Mutations in a nanobody designed against a sigma-70 region 4 domain-containing protein

The target, an RNA polymerase sigma-70 region 4 domain-containing protein from the Terrabacteria group, is modelled with this sequence: MDVTRKRARAWLRMCSRIELDRAMEEARLTEQQREVIELMFTRGLSVVAIKLRCNMDESTVKRILARSYDKIYNVIM

The starting nanobody (VHH) has this sequence: EVQLVESGGGLVQPGGSLRLSCTTSTSNVFVKDMGWYRQAPGKQRELVASIGLIGDTKYADSMKGRFTISRDNARNTVFLEMNNLTTEDTAVYYCNALLRIRGRPERHYWGQGTQVTVSS

The site is mostly helical. At the outset it includes target Trp11, a largely charged stretch from Glu19 to Glu26, and the hydrophobic C-terminal residues Val75, Ile76 and Met77. The binder meets it with all three CDR loops and with framework residues Asn73, Ala74 and Asn76. Residues are numbered sequentially along each chain, without an antibody numbering scheme. None of these binders has been made or assayed, and all structures and binding effects are predictions.

The first trial makes the mutation F30V in CDR1, where Phe30 rests against target Arg22, Ala23, Glu26 and Val75. In the prediction, F30V appears highly detrimental to binding, and the starting design is kept. The variant cannot be placed reliably on the target. Valine is hydrophobic, but probably too short to span the surface that the ring covers.

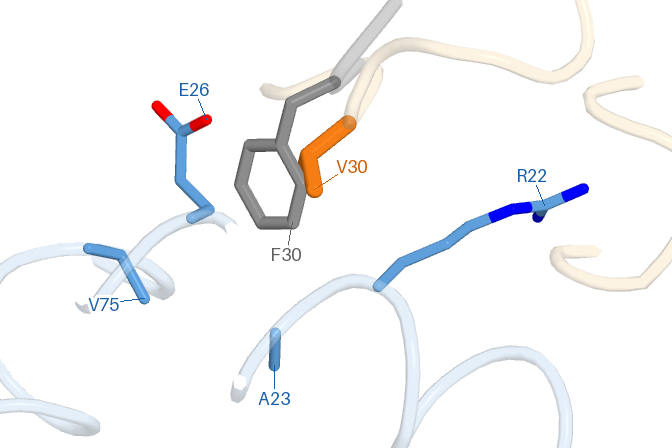
F30V overlaid on the earlier design's pose beside target Arg22, Ala23, Glu26 and Val75, with the old side chain gray, the new one orange and the target blue. Only one of the repeated predictions is pictured each time, with dashes for its possible hydrogen bonds; only those that persist from model to model count as bonds in the text.

Trial 2 combines E106L and H108N in CDR3, where neither Glu106 nor His108 keeps contact with the target. Probably, the pair leaves the binder with tighter predicted binding, and both mutations are carried forward. The new side chains also stay clear of the target, so contacts do not explain the gain. An effect on loop shape or overall charge is possible, and neither mutation can be credited alone.

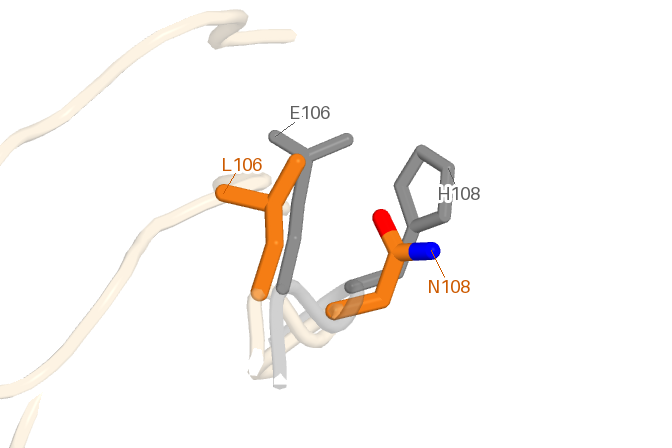
E106L and H108N, with no target residue near enough to draw.

Trial 3 introduces N28T and K32R in CDR1. Asn28 has no persistent target contact, while Lys32 grazes target Asn74, Val75 and Met77. The variant is predicted to be much less able to bind, and both mutations are dropped. No dependable pose emerges. The bulkier arginine might crowd the target's C-terminus, or threonine might reshape the loop around Phe30, but the two possibilities are not separated.

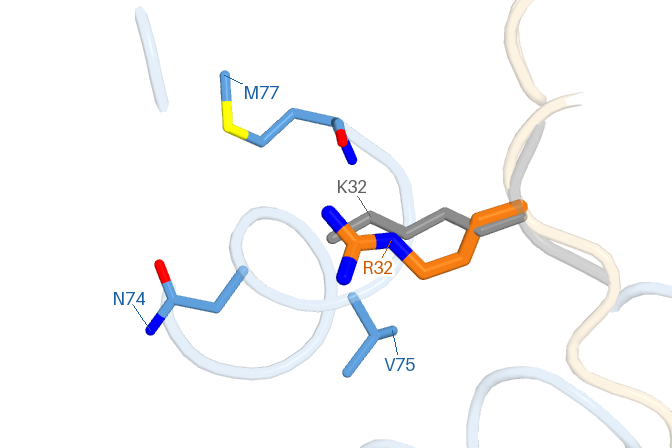
K32R overlaid on the earlier design's pose, with target Asn74, Val75 and Met77.

Trial 4 makes F30L, replacing the binder ring that lies against target Arg22, Glu26 and Val75. F30L appears, in the model, very harmful to binding and is discarded. Its position on the target is uncertain. Leucine is longer than valine but no better a substitute, which suggests that the site needs a broad, flat ring as well as hydrophobicity.

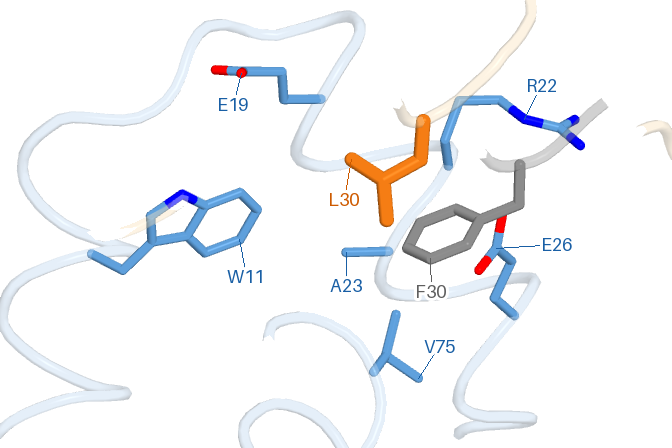
F30L with target Trp11, Glu19, Arg22, Ala23, Glu26 and Val75.

Trial 5 makes D33P at the end of CDR1, where Asp33 has no regular contact with the target. The mutation probably leaves the binder with far weaker predicted binding, and it is not kept. The model finds no convincing complex. Proline removes a backbone NH and restricts the chain's angles, so it may distort the base of the loop that presents Phe30.

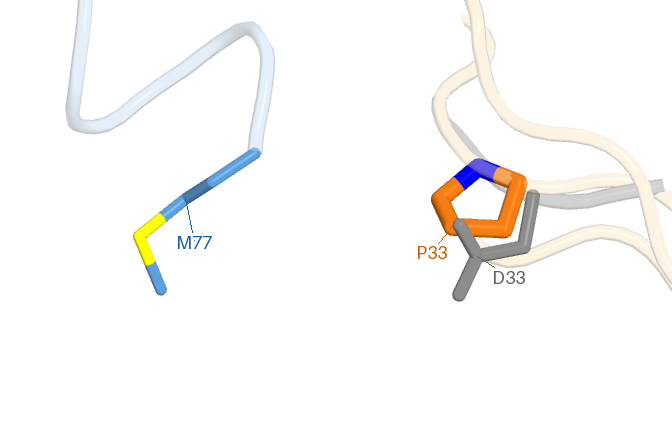
D33P with target Met77.

Trial 6 makes G52N in CDR2, at a glycine without lasting target contact. The G52N variant is predicted to be better able to bind and becomes the best design so far. Asn52 lies against target Met77, and its neighbours engage more fully. Binder Leu53 gains a backbone-to-backbone hydrogen bond with target Ile76, and binder Ile54 reaches target Arg7 and Tyr73. Replacing the flexible glycine may both add contact surface and settle the loop against the target's C-terminus.

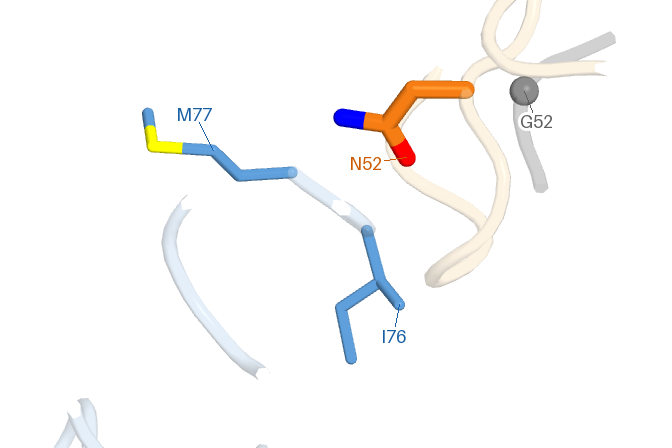
G52N with target Ile76 and Met77.

Trial 7 pairs S27K in CDR1 with N52F in CDR2. Ser27 makes no consistent contact, and Asn52 touches target Met77. Together the mutations appear inconsequential for predicted binding, so the best design so far stands. Lys27 remains out of contact, and Phe52 takes over the packing on Met77. Binder Ile54 also picks up Met77, but the backbone hydrogen bond from binder Leu53 to target Ile76 is lost. These changes may roughly cancel.

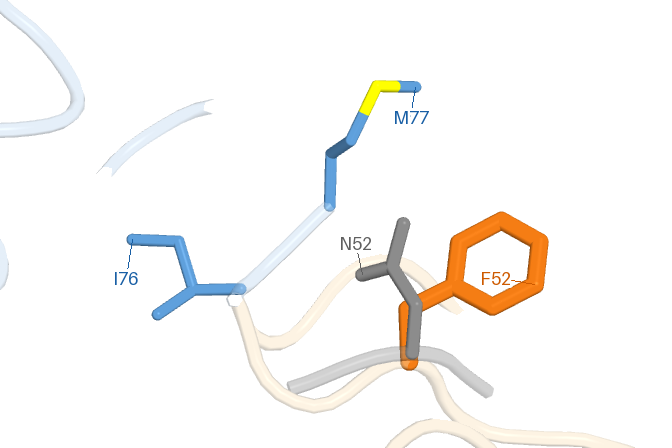
N52F with target Ile76 and Met77.

Trial 8 makes I54L in CDR2. Ile54 contacts target Arg7, Tyr73 and Ile76, and its backbone hydrogen-bonds to that of Ile76. I54L probably leaves the binder holding the target more tightly, according to the prediction, and is carried forward. Leu54 lacks that hydrogen bond, but keeps all three packing partners and adds target Trp11 and Met77. Leucine branches one carbon farther from the backbone than isoleucine, which seems to suit this largely hydrophobic patch.

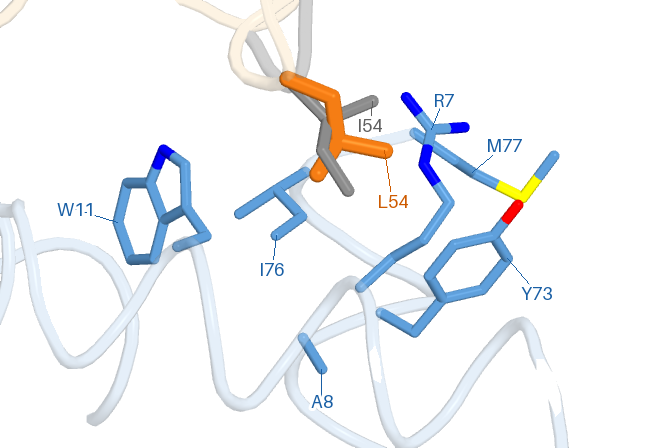
I54L with target Arg7, Ala8, Trp11, Tyr73, Ile76 and Met77.

Trial 9 combines D33K with the reversion L54I. Binder Asp33 now just brushes target Met77, while Leu54 sits against Arg7, Trp11, Tyr73, Ile76 and Met77. The variant is expected to be less able to bind and is set aside. Lys33 makes no steady contact, and Ile54 gives up Trp11 and Met77 while regaining its backbone bond to Ile76. Binder Lys32 gains hydrogen bonds to the backbone of target Asn74 and Val75, but binder Ala74 loses its backbone bond to target Arg22. Given trial 8, the reversion could account for the decline, leaving the effect of D33K unclear.

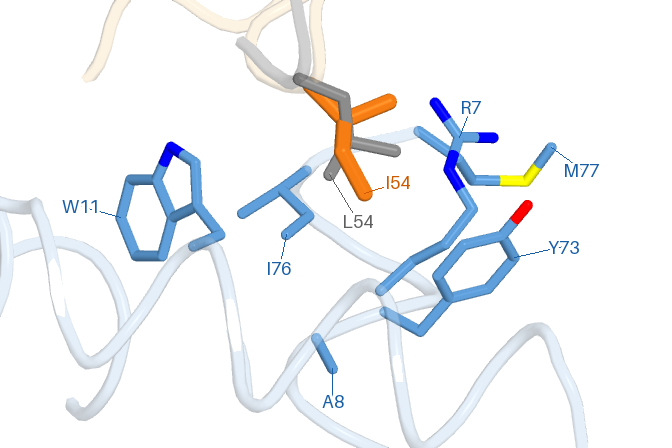
L54I with target Arg7, Ala8, Trp11, Tyr73, Ile76 and Met77.

Trial 10 makes R107Q in CDR3, where Arg107 does not engage the target. R107Q appears to make little difference to modelled binding and is not adopted. Gln107 is likewise out of contact, so the positive charge here is probably dispensable.

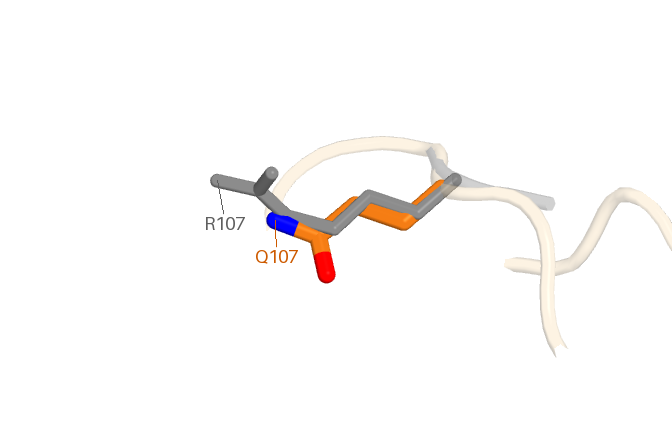
R107Q, with no target residue close enough to show.

Trial 11 makes L53G in CDR2. Leu53 leans on target Ile76, and its backbone hydrogen-bonds to target Trp11 and to the backbone of Ile76. Probably, L53G leaves the binder with weaker predicted binding, and leucine is retained. Gly53 keeps both hydrogen bonds but loses the packing, while binder Lys32 gains bonds to the backbone of target Asn74 and Val75. The hydrophobic side chain thus seems to contribute something that these polar contacts do not replace.

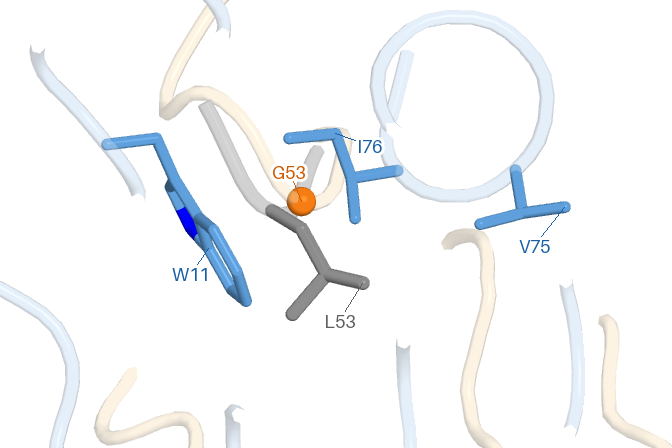
L53G with target Trp11, Val75 and Ile76.

Trial 12 makes F30D, exchanging the ring that covers target Arg22, Ala23, Glu26 and Val75 for a carboxylate. The F30D variant is predicted to be far less able to bind and is dropped. It has no well-defined pose. Although aspartate could in principle pair with Arg22, it removes the broad nonpolar face and would bring negative charge close to Glu26.

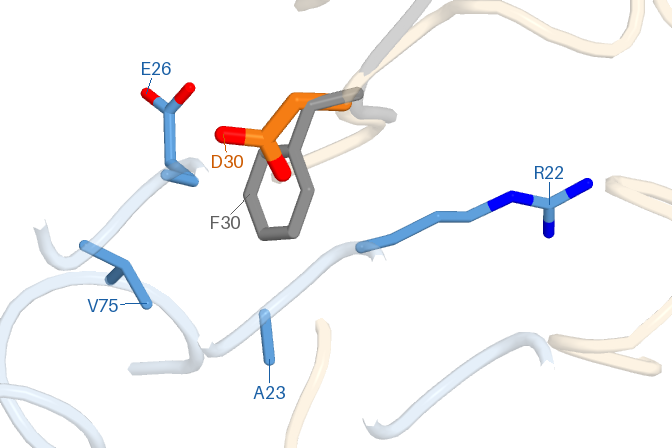
F30D overlaid on the earlier design's pose, with target Arg22, Ala23, Glu26 and Val75.

Trial 13 combines L54I and T57A in CDR2. Leu54 occupies the patch formed by target Arg7, Trp11, Tyr73, Ile76 and Met77, whereas Thr57 has no stable contact. The pair appears strongly detrimental to predicted binding, and neither mutation is kept. Ile54 again loses Trp11 and Met77 and recovers its backbone bond to Ile76, and Ala57 stays off the target. In the framework, binder Asn73 stops packing on target Glu19, and Ala74 loses its bond to target Arg22. Thr57 may help support the loop, although its role is not tested alone.

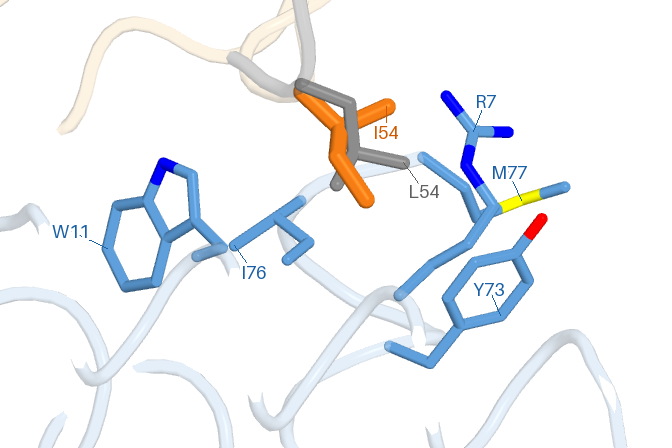
L54I with target Arg7, Trp11, Tyr73, Ile76 and Met77.

Trial 14 makes D56E in CDR2, where Asp56 forms a salt bridge with target Arg7. D56E probably leaves the binder attached less tightly in the model, and it is discarded. Glu56 preserves the salt bridge, but binder Leu54 loses its packing on Arg7, and binder Leu53 loses its backbone bond to target Ile76. The extra methylene may hold the charge pair at a spacing that disturbs the rest of the loop.

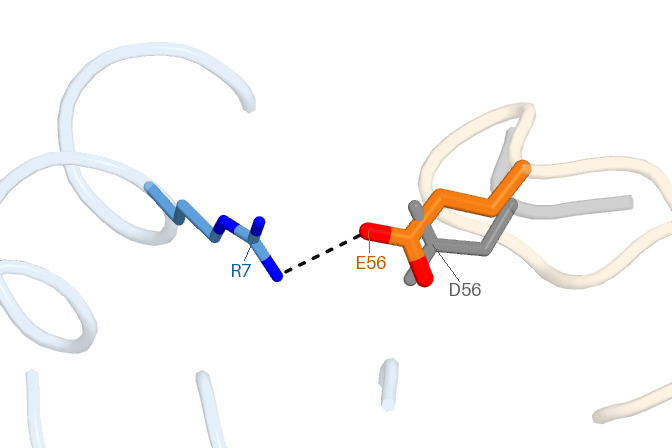
D56E with target Arg7.

Trial 15 makes F30N at the binder position facing target Arg22, Ala23, Glu26 and Val75. This variant is computed to be much less able to bind, so Phe30 stays. No reliable binding arrangement is found. Asparagine is neutral, so charge repulsion cannot be the common explanation at this position. Loss of the large aromatic surface fits the valine, leucine, aspartate and asparagine results alike.

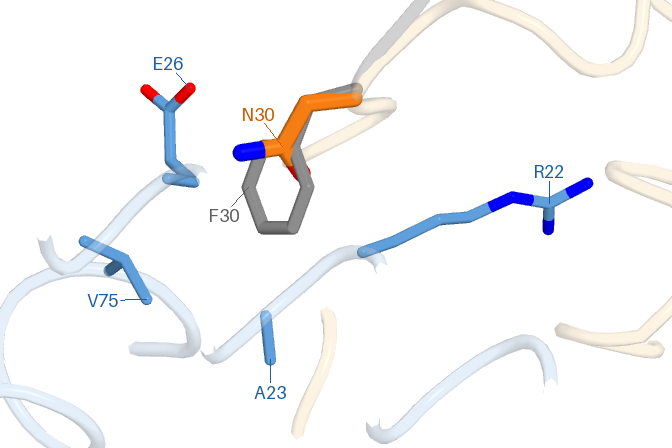
F30N overlaid on the earlier design's pose, with target Arg22, Ala23, Glu26 and Val75.

Trial 16 makes N52Y in CDR2, where Asn52 rests on target Met77. N52Y appears severely detrimental to predicted binding and is not carried forward. The pose becomes uncertain. Size alone is an unlikely reason, since phenylalanine was tolerated in trial 7. The added hydroxyl may fit poorly, but that earlier variant also had Lys27 and Ile54, so the comparison is inexact.

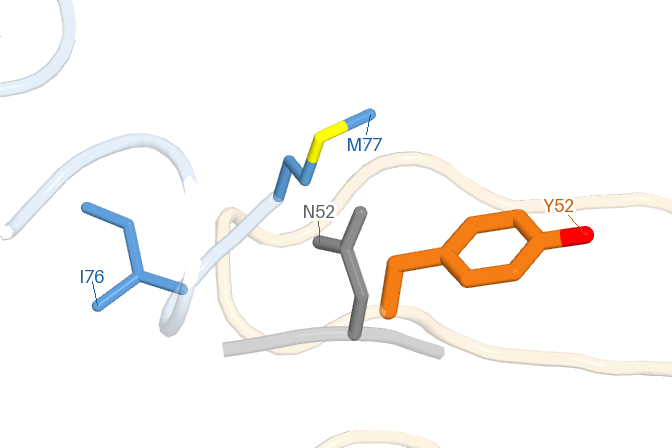
N52Y with target Ile76 and Met77.

Trial 17 makes R100D in CDR3. Arg100 both lies against target Glu26 and forms a salt bridge with it. The mutation probably leaves the binder with much lower predicted affinity, and arginine is kept. The model no longer settles on a credible complex. The likely reason is that a long, positive partner for Glu26 becomes a short, negative group facing an acidic surface.

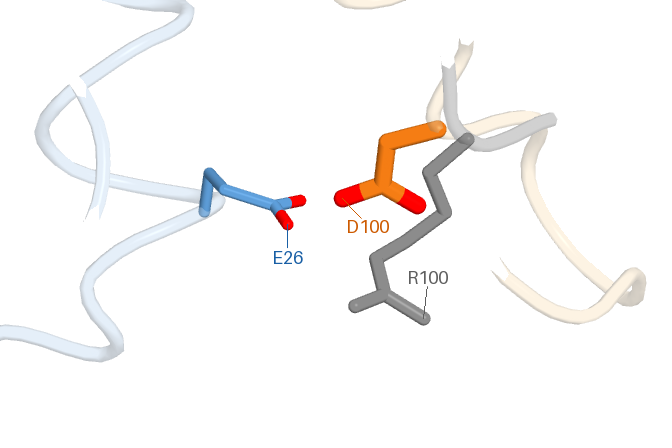
R100D overlaid on the earlier design's pose, with target Glu26.

The best design overall is that of trial 8, carrying G52N, I54L, E106L and H108N. It is predicted to bind far better than the starting design, although its modelled interface is only moderately certain. Its sequence is: EVQLVESGGGLVQPGGSLRLSCTTSTSNVFVKDMGWYRQAPGKQRELVASINLLGDTKYADSMKGRFTISRDNARNTVFLEMNNLTTEDTAVYYCNALLRIRGRPLRNYWGQGTQVTVSS

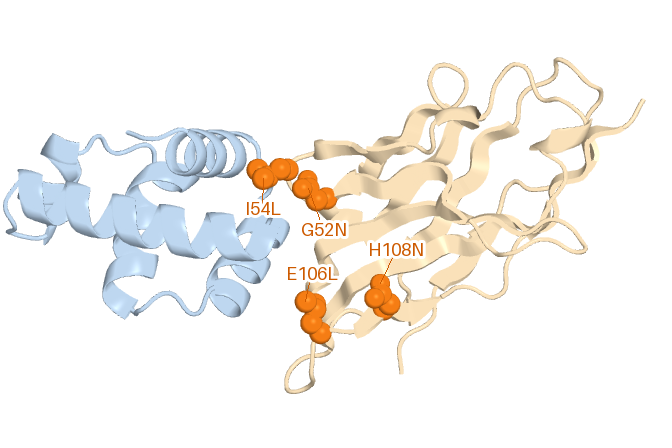
The whole final complex, with the target pale blue, the binder pale orange and the side chains that differ from the start as orange spheres.

The predictions favor a binder that covers two neighbouring surfaces. On the charged helical surface, they favor phenylalanine at binder position 30, across target Arg22, Ala23, Glu26 and Val75, and arginine at position 100, opposite Glu26. Binder Arg102 also pairs with target Glu25, while framework Asn73, Ala74 and Asn76 supply hydrogen bonds to target Glu19 and Arg22, although none of these four positions is varied. On the surface formed by target Arg7, Trp11 and the C-terminus, they favor a closely fitted CDR2. This has asparagine at 52 against Met77, leucine at 53 against Ile76, leucine at 54 reaching Trp11 and Met77, and the short acid aspartate at 56 paired with Arg7. Leu106 and Asn108 help as a pair without touching the target.

The predictions disfavor smaller or polar replacements for Phe30, an acid at 100, proline at 33, tyrosine at 52, glycine at 53, isoleucine at 54 and glutamate at 56, as well as the combinations N28T with K32R and L54I with T57A. At this site, even substitutions that preserve charge or hydrophobicity can weaken predicted binding when they change a side chain's reach or shape.